User: The site offers exposed strand edges that need hydrogen-bond partners, beside greasy patches bordered by charges. How does an 81-residue minibinder satisfy both? The target is 3-hydroxybutyryl-CoA epimerase from Syntrophoarchaeum, possibly just one domain of it.

Target sequence: MGFLLEYRDDWGMIRPFFEGLSEGRLYGTRCPLCEKIYCPPRAHCPSTGCNLSQTEWVELEPKGVLESYTILGLSTQGHIDELPLILGLVRVNGCSTCLMMRVEAERDELSCGARVEVRFREDAKRMRDLYAVLIG

Starting binder: GRRIVNAFVSVEKDPDRPDRLRVEVDLFFDDDEYETLTLEVPASKSVLAKVIKAVAFFLVEHEDEDSDYVIEVLRELLERQ

In silico complex, binder last:
Amino acid sequence: MGFLLEYRDDWGMIRPFFEGLSEGRLYGTRCPLCEKIYCPPRAHCPSTGCNLSQTEWVELEPKGVLESYTILGLSTQGHIDELPLILGLVRVNGCSTCLMMRVEAERDELSCGARVEVRFREDAKRMRDLYAVLIG
Amino acid sequence: GRRIVNAFVSVEKDPDRPDRLRVEVDLFFDDDEYETLTLEVPASKSVLAKVIKAVAFFLVEHEDEDSDYVIEVLRELLERQ
Repeated sequence: MGFLLEYRDDWGMIRPFFEGLSEGRLYGTRCPLCEKIYCPPRAHCPSTGCNLSQTEWVELEPKGVLESYTILGLSTQGHIDELPLILGLVRVNGCSTCLMMRVEAERDELSCGARVEVRFREDAKRMRDLYAVLIG
Repeated sequence: GRRIVNAFVSVEKDPDRPDRLRVEVDLFFDDDEYETLTLEVPASKSVLAKVIKAVAFFLVEHEDEDSDYVIEVLRELLERQ
């Protein structure tokens, strides 16, 4: 297993994603060269042959597929008061990448491939303020 | 130390290496900086579940945690694969 830490100083280039959360809007980025759509957003396209081209912001319908999930039964910090915690990788429709978020569902409702809707808590500002619900 | 205020976790299949997944964990700090942890792992459900578990604990719960602690825990969890 390889592990690489990379320092980046362009966090402001991704800030529109977080500003969208407070408006209940989900944003991704589209590469104009390879047409891939990223969510979570990428300011520059990492695909081979795209030479880190600058991406364009696009609003996404907050729906997708639950690609994978895990159930966390313990908290090492003592801050979780909603255990068990379900976290999933959601592929927002049309996106090349998955975005991890909390899944609000019963354990027996979960399956890989399930359709989900992305929801936003009131005045959302952080990733913990997003969650997925099963819709089919 | 700096505190983590947001994180992205993304997974993408590598089209040139279909047996590999690229996992990126972006950690956003309270001083408007961020750092990216990039891993390439075998494309398997068990490895992916472990990656989700390795970062799941911190995406939802650790907005105020010290970044050095989070990085160390993530590294340790990922090495147990």

Advisor: At the start, the binder's first and third strands pair with target backbone, while its first helix covers target Leu87, Leu89 and Met100. All structures here are models, and the binding outcomes are computed from them rather than measured. Each step puts substitutions into the binder and is compared with the reference, the best design so far.

User: What does Asp16→Ser/Phe28→Tyr/Glu33→Asp do to the strength of the complex?

Advisor: It weakens it, by prediction. In the reference, Phe28 rests against target Trp11 and Phe18, Glu33 hydrogen-bonds to target Tyr7, and Asp16 grazes target Thr48. The variant has no reliable placement. A hydroxyl may be unwelcome in that aromatic patch, but the substitutions can't be judged separately.

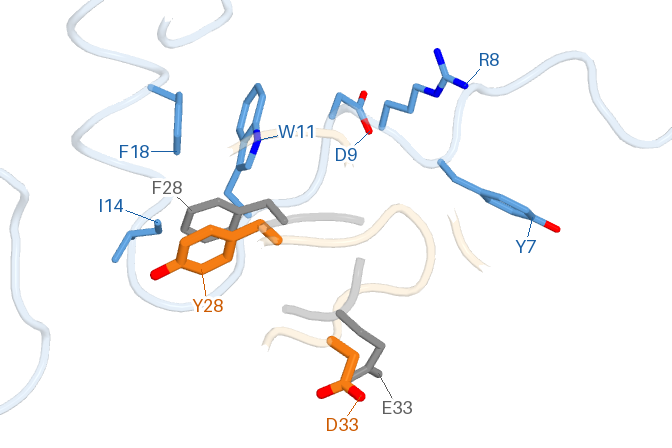
Phe28→Tyr/Glu33→Asp near target Tyr7, Trp11 and Phe18, with old side chains gray, new ones orange and target residues blue. In every panel, a dashed line is a polar contact in that particular model; the description keeps to bonds found in a majority of the models.

User: Can you tell me whether Phe8→Ile/Phe57→Tyr/Glu61→Phe improves affinity?

Advisor: No, predicted affinity drops. Phe8 sits in a hydrophobic pocket that includes target Phe17, Phe18, Pro40 and Met127. On the binder's helix, Phe57 meets target Leu72 and Thr76, and Glu61 hydrogen-bonds to target Ser75. The variant's position is uncertain, so which change hurts is unclear.

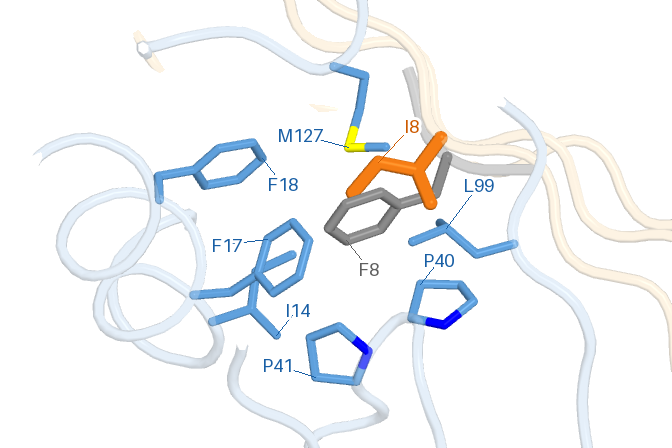
Phe8→Ile among target Phe17, Phe18, Pro40 and Met127.

User: Estimate whether Ser10→Asn/Phe29→Leu/Leu39→Gln/Glu63→Trp improves, impairs or maintains binding.

Advisor: It likely impairs it. Tryptophan cannot make Glu63's salt bridges to target Arg126 and Arg128, and glutamine puts a polar group where Leu39 meets target Phe3. Ser10 lies against target Pro40, while Phe29 hardly reaches target Trp11. Without a dependable model of the variant, these are only candidate causes.

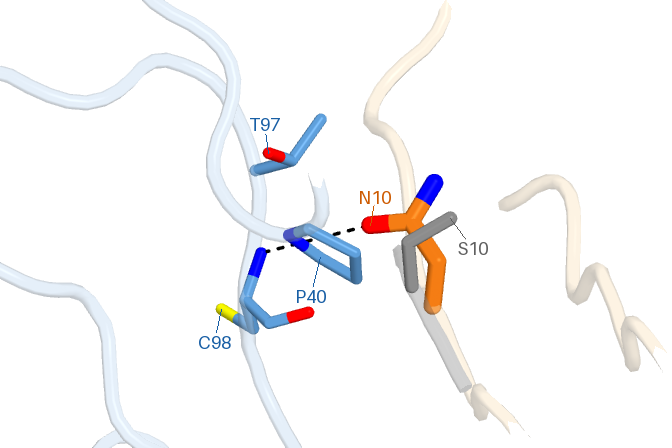
Ser10→Asn beside target Pro40, Thr97 and Cys98.

User: Is Phe8→His/Ala49→Leu bad news for binding?

Advisor: Yes, predicted binding suffers. Histidine brings polar nitrogens to Phe8's greasy pocket, and leucine adds bulk where Ala49 skims target Thr70. Either could be costly, but no trustworthy pose emerges to tell them apart.

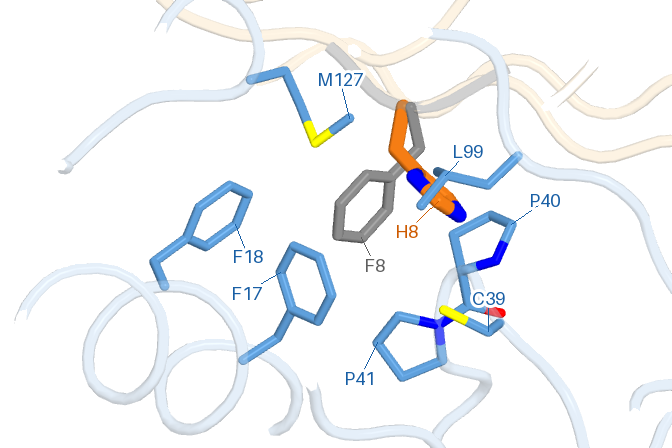
Phe8→His, laid onto the earlier design's pose, near target Phe17, Phe18 and Met127.

User: Is the Glu33→Thr variant a stronger binder than the reference, or a weaker one?

Advisor: A stronger one in the model, and it becomes the reference. The hydrogen bond to target Tyr7 goes, Thr33 only brushes target Asp9 and Trp11, and binder Ile52 loses its contact with target Thr70. Those changes don't explain a gain. Threonine's β-branched side chain suits strands, and removing an acid near target Asp9 may also help.

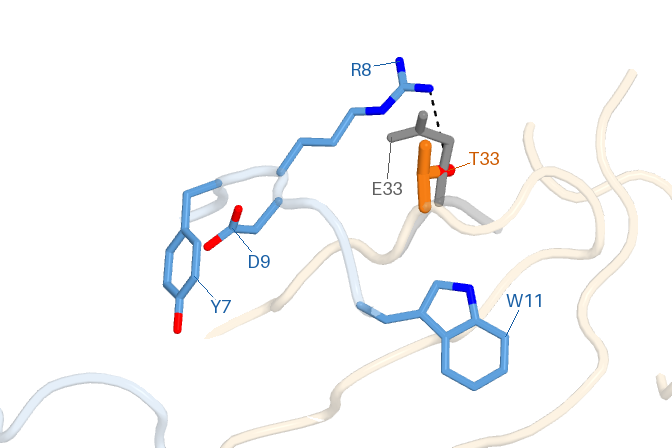
Glu33→Thr beside target Tyr7, Asp9 and Trp11.

User: I only have budget for variants that improve binding. Does Ser10→Thr qualify?

Advisor: It doesn't; computed binding goes down. Ser10 sits against target Pro40, and with one added methyl the binder has no convincing placement. Space may be tight in this version of the interface, though no contact shows it.

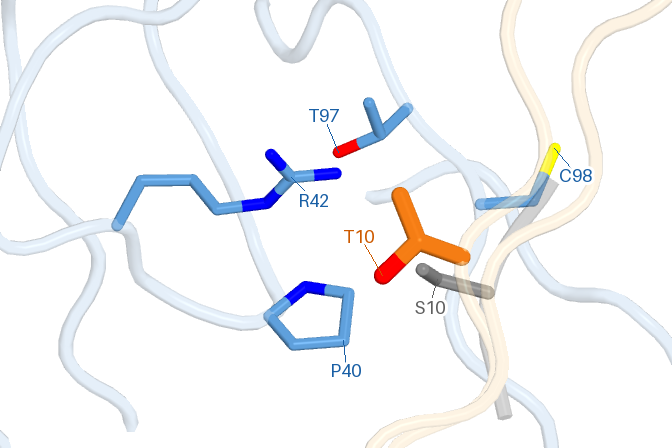
Ser10→Thr near target Pro40 and Thr97.

User: What does Asn6→Asp/Asp32→Glu/Tyr34→Gln/Lys53→His do to the complex?

Advisor: It is predicted to strengthen it, and all four are carried forward. Asp6 loses asparagine's hydrogen bond to the backbone of target Lys125, keeps the one to Met127, and places a negative charge beside target Arg126. Glu32 retains the salt bridge to target Arg15 and engages Trp11 more closely, despite nearing the target's acidic Asp10.

Gln34 gives up some of tyrosine's packing but pairs with the backbone of target Asp9. His53 keeps lysine's contact with target Leu72 and adds a hydrogen bond to Thr70. The credit belongs to the set.

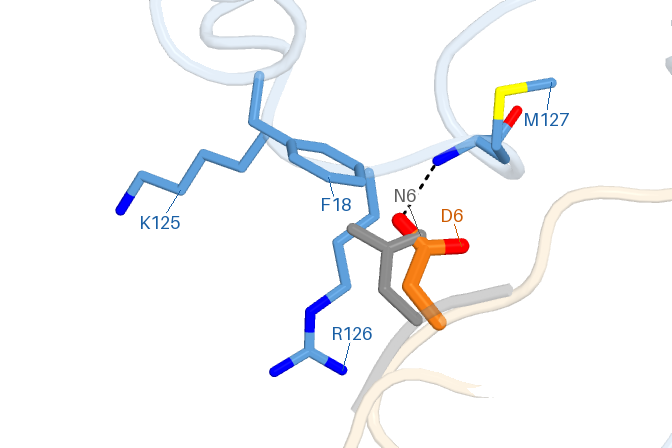
Asn6→Asp beside target Phe18, Lys125, Arg126 and Met127.

User: Does Glu32→Leu improve affinity?

Advisor: No, predicted affinity is steady, so Glu32 stays. Leucine gives up the salt bridge to target Arg15 and the hydrogen bonds to Trp11, but also removes a like charge near target Asp10. The effects may offset each other.

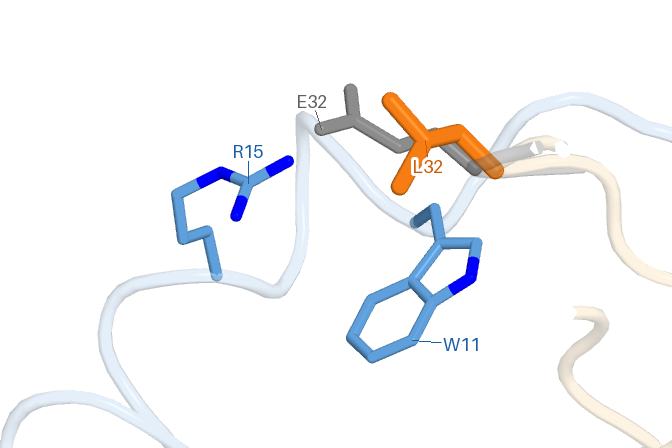
Glu32→Leu near target Trp11 and Arg15.

User: Would you expect Glu61→Ser/Arg75→His to improve, impair or maintain binding?

Advisor: It likely maintains it, leaving the reference unchanged. Ser61 loses glutamate's hydrogen bonds to target Thr76. His75 still touches target Leu4 but lacks arginine's salt bridge to Glu6. Binder Val60 gains contact with target Leu72, which may compensate, or those polar links may be worth little.

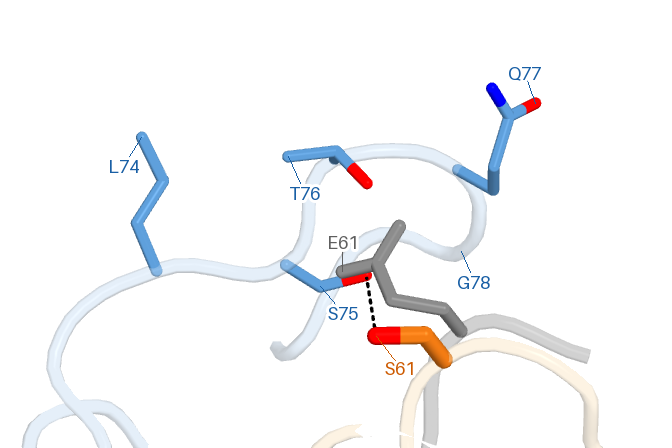
Glu61→Ser near target Ser75 and Thr76.

User: Frankly, is Phe8→Tyr/Val9→Ala/Ala56→Asn bad news?

Advisor: Yes, predicted binding suffers badly, and the binder finds no credible position. Tyrosine adds a hydroxyl at Phe8's pocket. Alanine trims Val9, which lies on target Met100 and pairs with its backbone. Asparagine puts an amide where Ala56 meets target Leu87 and Met100. Disturbing several nonpolar contacts at once plausibly accounts for the size of the loss.

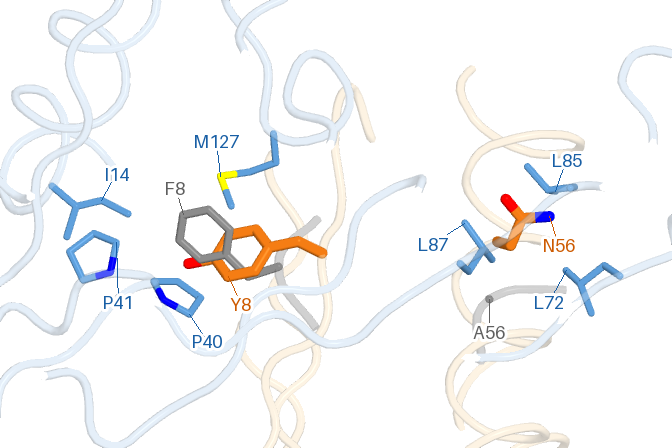
Phe8→Tyr/Ala56→Asn near target Pro40, Leu87 and Met127.

User: Which better describes Phe57→Glu, a stronger binder or a weaker one?

Advisor: A stronger binder, as modelled, and the new reference. By now Phe57 only grazes target Leu72, and glutamate does the same, so the contacts offer no explanation. Perhaps a largely unburied position is better served by a soluble, helix-friendly residue.

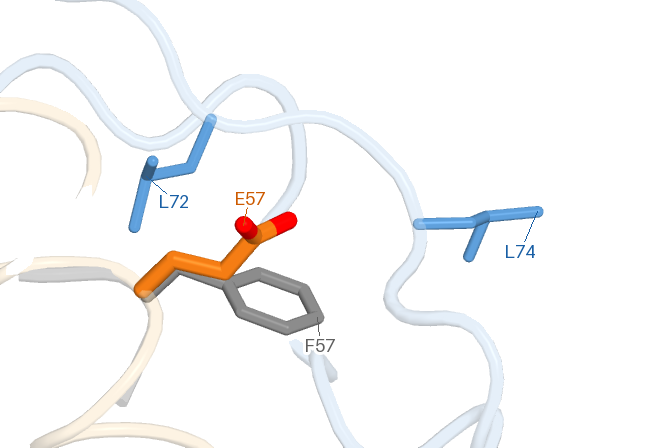
Phe57→Glu near target Leu72 and Leu74.

User: If I pay only for better binding, does Glu40→Arg qualify?

Advisor: It doesn't; predicted binding is flat. Glu40 scarcely reaches target Met1 and Gly2. Arg40 pairs with the Gly2 backbone, while elsewhere binder Arg22 comes close to the like-charged target Arg42. Reversing the charge at this end of the strand brings no net benefit.

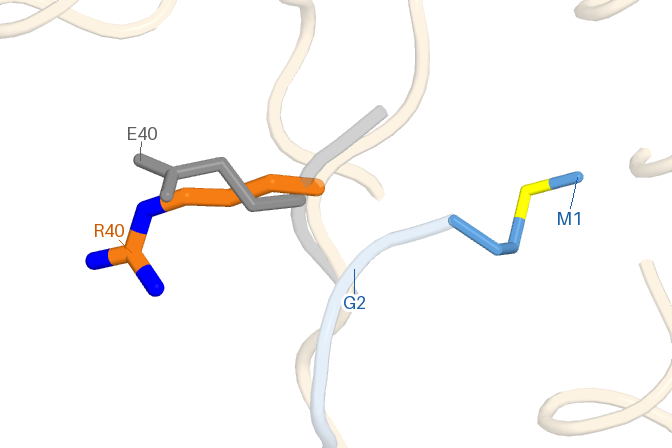
Glu40→Arg beside target Met1 and Gly2.

User: How does Ala7→Leu/Phe28→Met/Thr33→Trp/Glu40→Ile affect the strength of the complex?

Advisor: It weakens it in the prediction. Phe28 spans target Trp11, Ile14 and Phe18, whereas Met28 reaches only Trp11. Trp33 gains packing on target Arg8, Ile40 pairs with and leans on target Phe3, and Leu7 stays as marginal to target Met127 as alanine. The lost aromatic coverage is a reasonable suspect, though it isn't isolated.

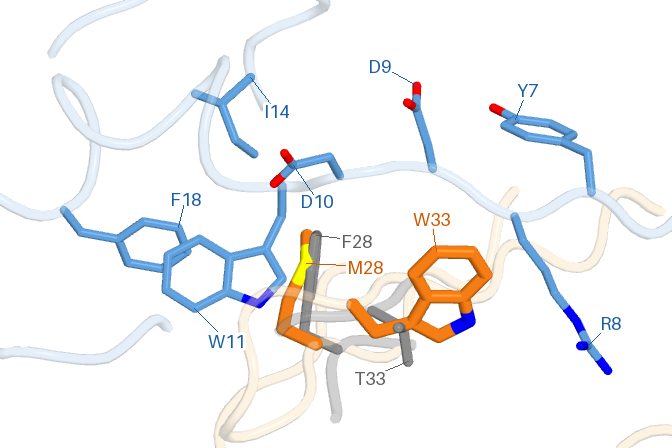
Phe28→Met/Thr33→Trp near target Arg8, Trp11, Ile14 and Phe18.

User: Could you say whether Glu40→Leu/Glu65→Lys raises affinity?

Advisor: Yes, predicted affinity improves, and both enter the reference. Leu40 turns a faint contact into backbone pairing with target Gly2, and Lys65 just reaches target His79, where glutamate has no steady partner. Binder Glu32 loses its packing on target Trp11. Arg40 makes the same backbone bond without a gain, so that bond alone is an unlikely explanation.

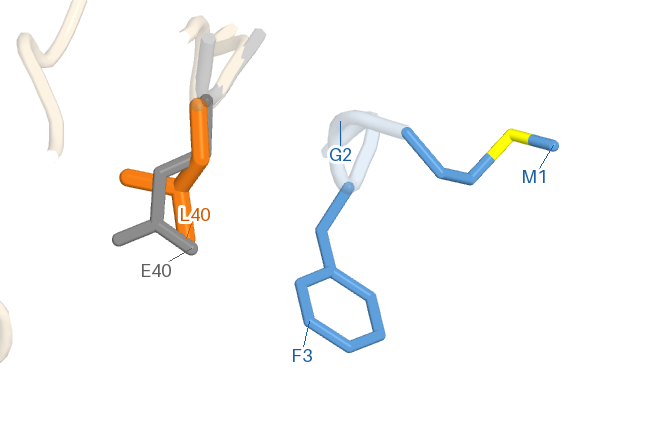
Glu40→Leu beside target Met1, Gly2 and Phe3.

User: Give me an estimate for Phe8→Ile/Ser10→Thr/Glu79→Met: improved, impaired or maintained?

Advisor: Likely improved, and all three are kept. Ile8 holds on to target Pro40 and Met127 but leaves the rest of the pocket. Thr10 adds target Thr97 to serine's contact with Pro40, and Met79 packs against target Leu4, where glutamate has no lasting contact. Binder Asp6 and Pro15 gain hydrogen bonds to target Arg128 and Thr48, respectively, while some polar links go, including binder Glu24's salt bridge to target Arg42.

Ile8 and Thr10 each appear in an earlier losing variant, so context matters. Positions 8 and 10 share a face of the strand, and shrinking one may make room for the other, though Met79 or earlier substitutions could be responsible.

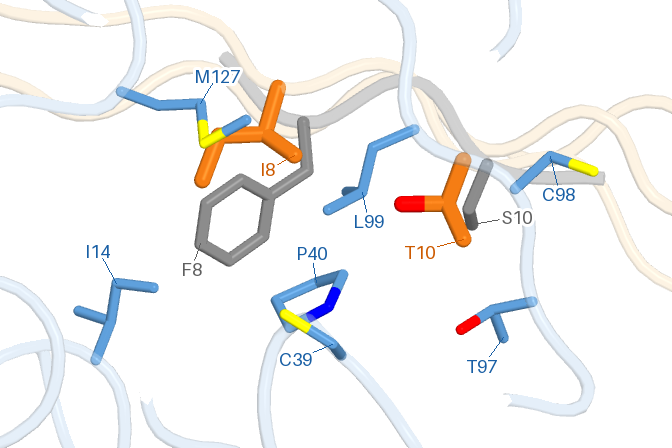
Phe8→Ile/Ser10→Thr near target Pro40, Thr97 and Met127.

User: Is Glu12→Lys/Leu40→Val/Ile71→Tyr bad news for binding?

Advisor: Yes, computed binding falls steeply, with no reliable pose left. Glu12 forms a salt bridge with target Arg42 and rests on Thr97, so lysine would turn attraction into repulsion. That is the clearest suspect, but Leu40, now paired with target Phe3, and Ile71, just touching target Glu6, change too.

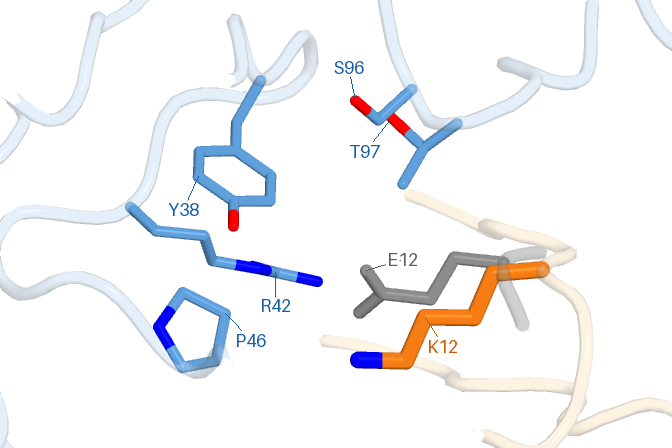
Glu12→Lys near target Arg42 and Thr97.

User: Is the Asp16→Lys variant stronger or weaker than the reference?

Advisor: Neither; it is predicted to bind equivalently and isn't adopted. Lysine loses aspartate's hydrogen bond to target Thr48, and binder Leu39 comes off target Phe3. This loop's hydrogen bond seems dispensable.

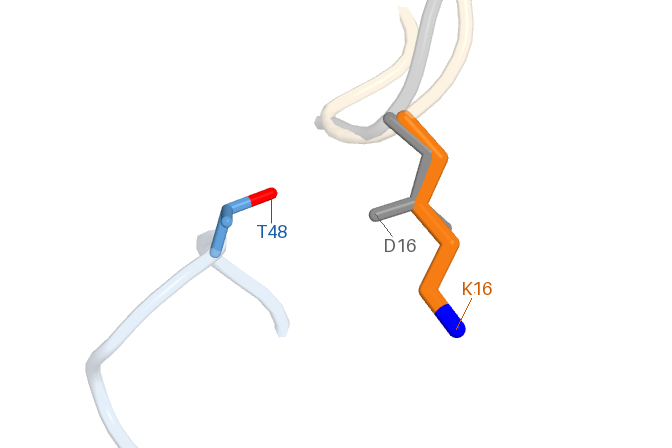
Asp16→Lys beside target Thr48.

User: Does Glu61→Asn earn a place in a budget reserved for improvements?

Advisor: It doesn't; modelled binding is flat. Glu61 has no stable partner in this reference, and asparagine gains a hydrogen bond to target Thr76. Meanwhile, binder Pro15 and Leu39 lose their contacts with target Thr48 and Phe3. As with Ser61, bonding to Thr76 doesn't track the outcome.

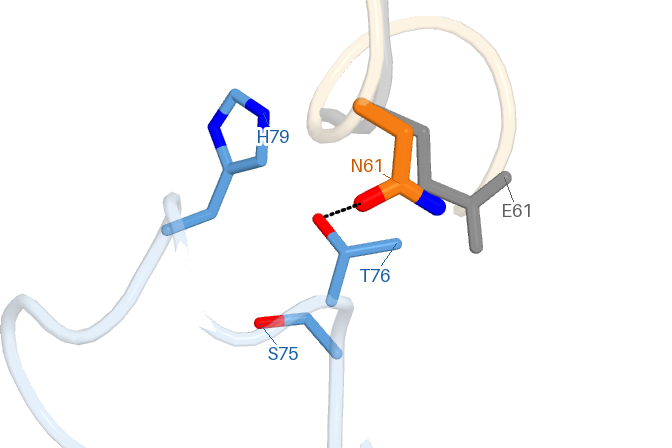
Glu61→Asn near target Ser75, Thr76 and His79.

User: What does Glu35→Val do to the strength of the complex?

Advisor: It is predicted to weaken it. Glu35 lies against target Glu6 and Arg8, forming a salt bridge with the arginine. Valine loses that bridge and meets target Leu5 and Tyr7 instead. Binder Ile8 gains contact with target Ile14 and Phe17, but binder Asp6 lets go of target Arg128. The charge pair may help hold the strand in position, despite the acid nearby.

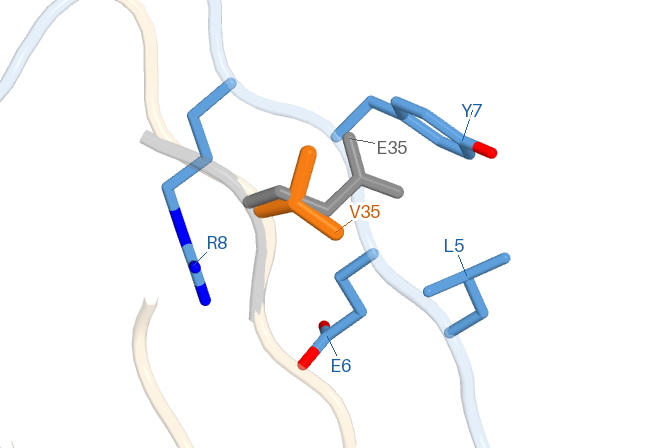
Glu35→Val beside target Leu5, Glu6, Tyr7 and Arg8.

User: Which design is best overall, and what does this target want?

Advisor: The best is the reference reached with Phe8→Ile/Ser10→Thr/Glu79→Met. It is predicted to bind far better than the start, with a confidently modelled interface.

Final binder: GRRIVDAIVTVEKDPDRPDRLRVEVDLFFDDETQETLTLLVPASKSVLAKVIHAVAEFLVEHEDKDSDYVIEVLRELLMRQ

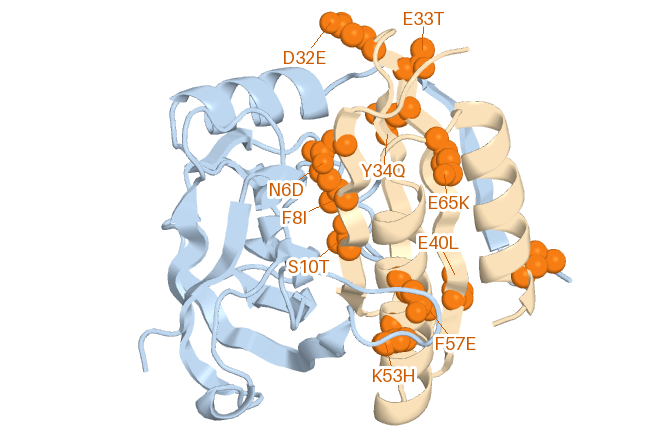
The whole final complex, with the target pale blue, the binder pale orange and side chains that differ from the start as orange spheres.

The predictions favor backbone pairing along two edges. Binder Val9 and Val11 pair with target Met100 and Cys98, and the even-numbered binder residues from 32 to 40 follow the target's stretch from Trp11 back to Phe3. Threonine at binder position 33 is preferred over glutamate.

Between those edges, the favored design has Phe28 over target Trp11, Ile14 and Phe18, and Ile8 with Thr10 against target Pro40. Nonpolar Leu48, Ile52, Ala56 and Val60 cover the target's Leu85, Leu87, Leu89 and Met100, His53 hydrogen-bonds to target Thr70, and Leu78 and Met79 rest on target Leu4. Acids suit binder positions 6, 12 and 35, facing target Arg126 and Arg128, Arg42, and Arg8, respectively, with the most direct evidence at 35.

Binder positions 16, 32 and 61 look tolerant, and 57 does better with glutamate than phenylalanine. The predictions argue against valine at 35 and against enlarging position 10 on its own while Phe8 is present. More tentatively, since these come only in combinations, they disfavor polar groups at 8 or 56, replacing Phe28, and a positive charge at 12.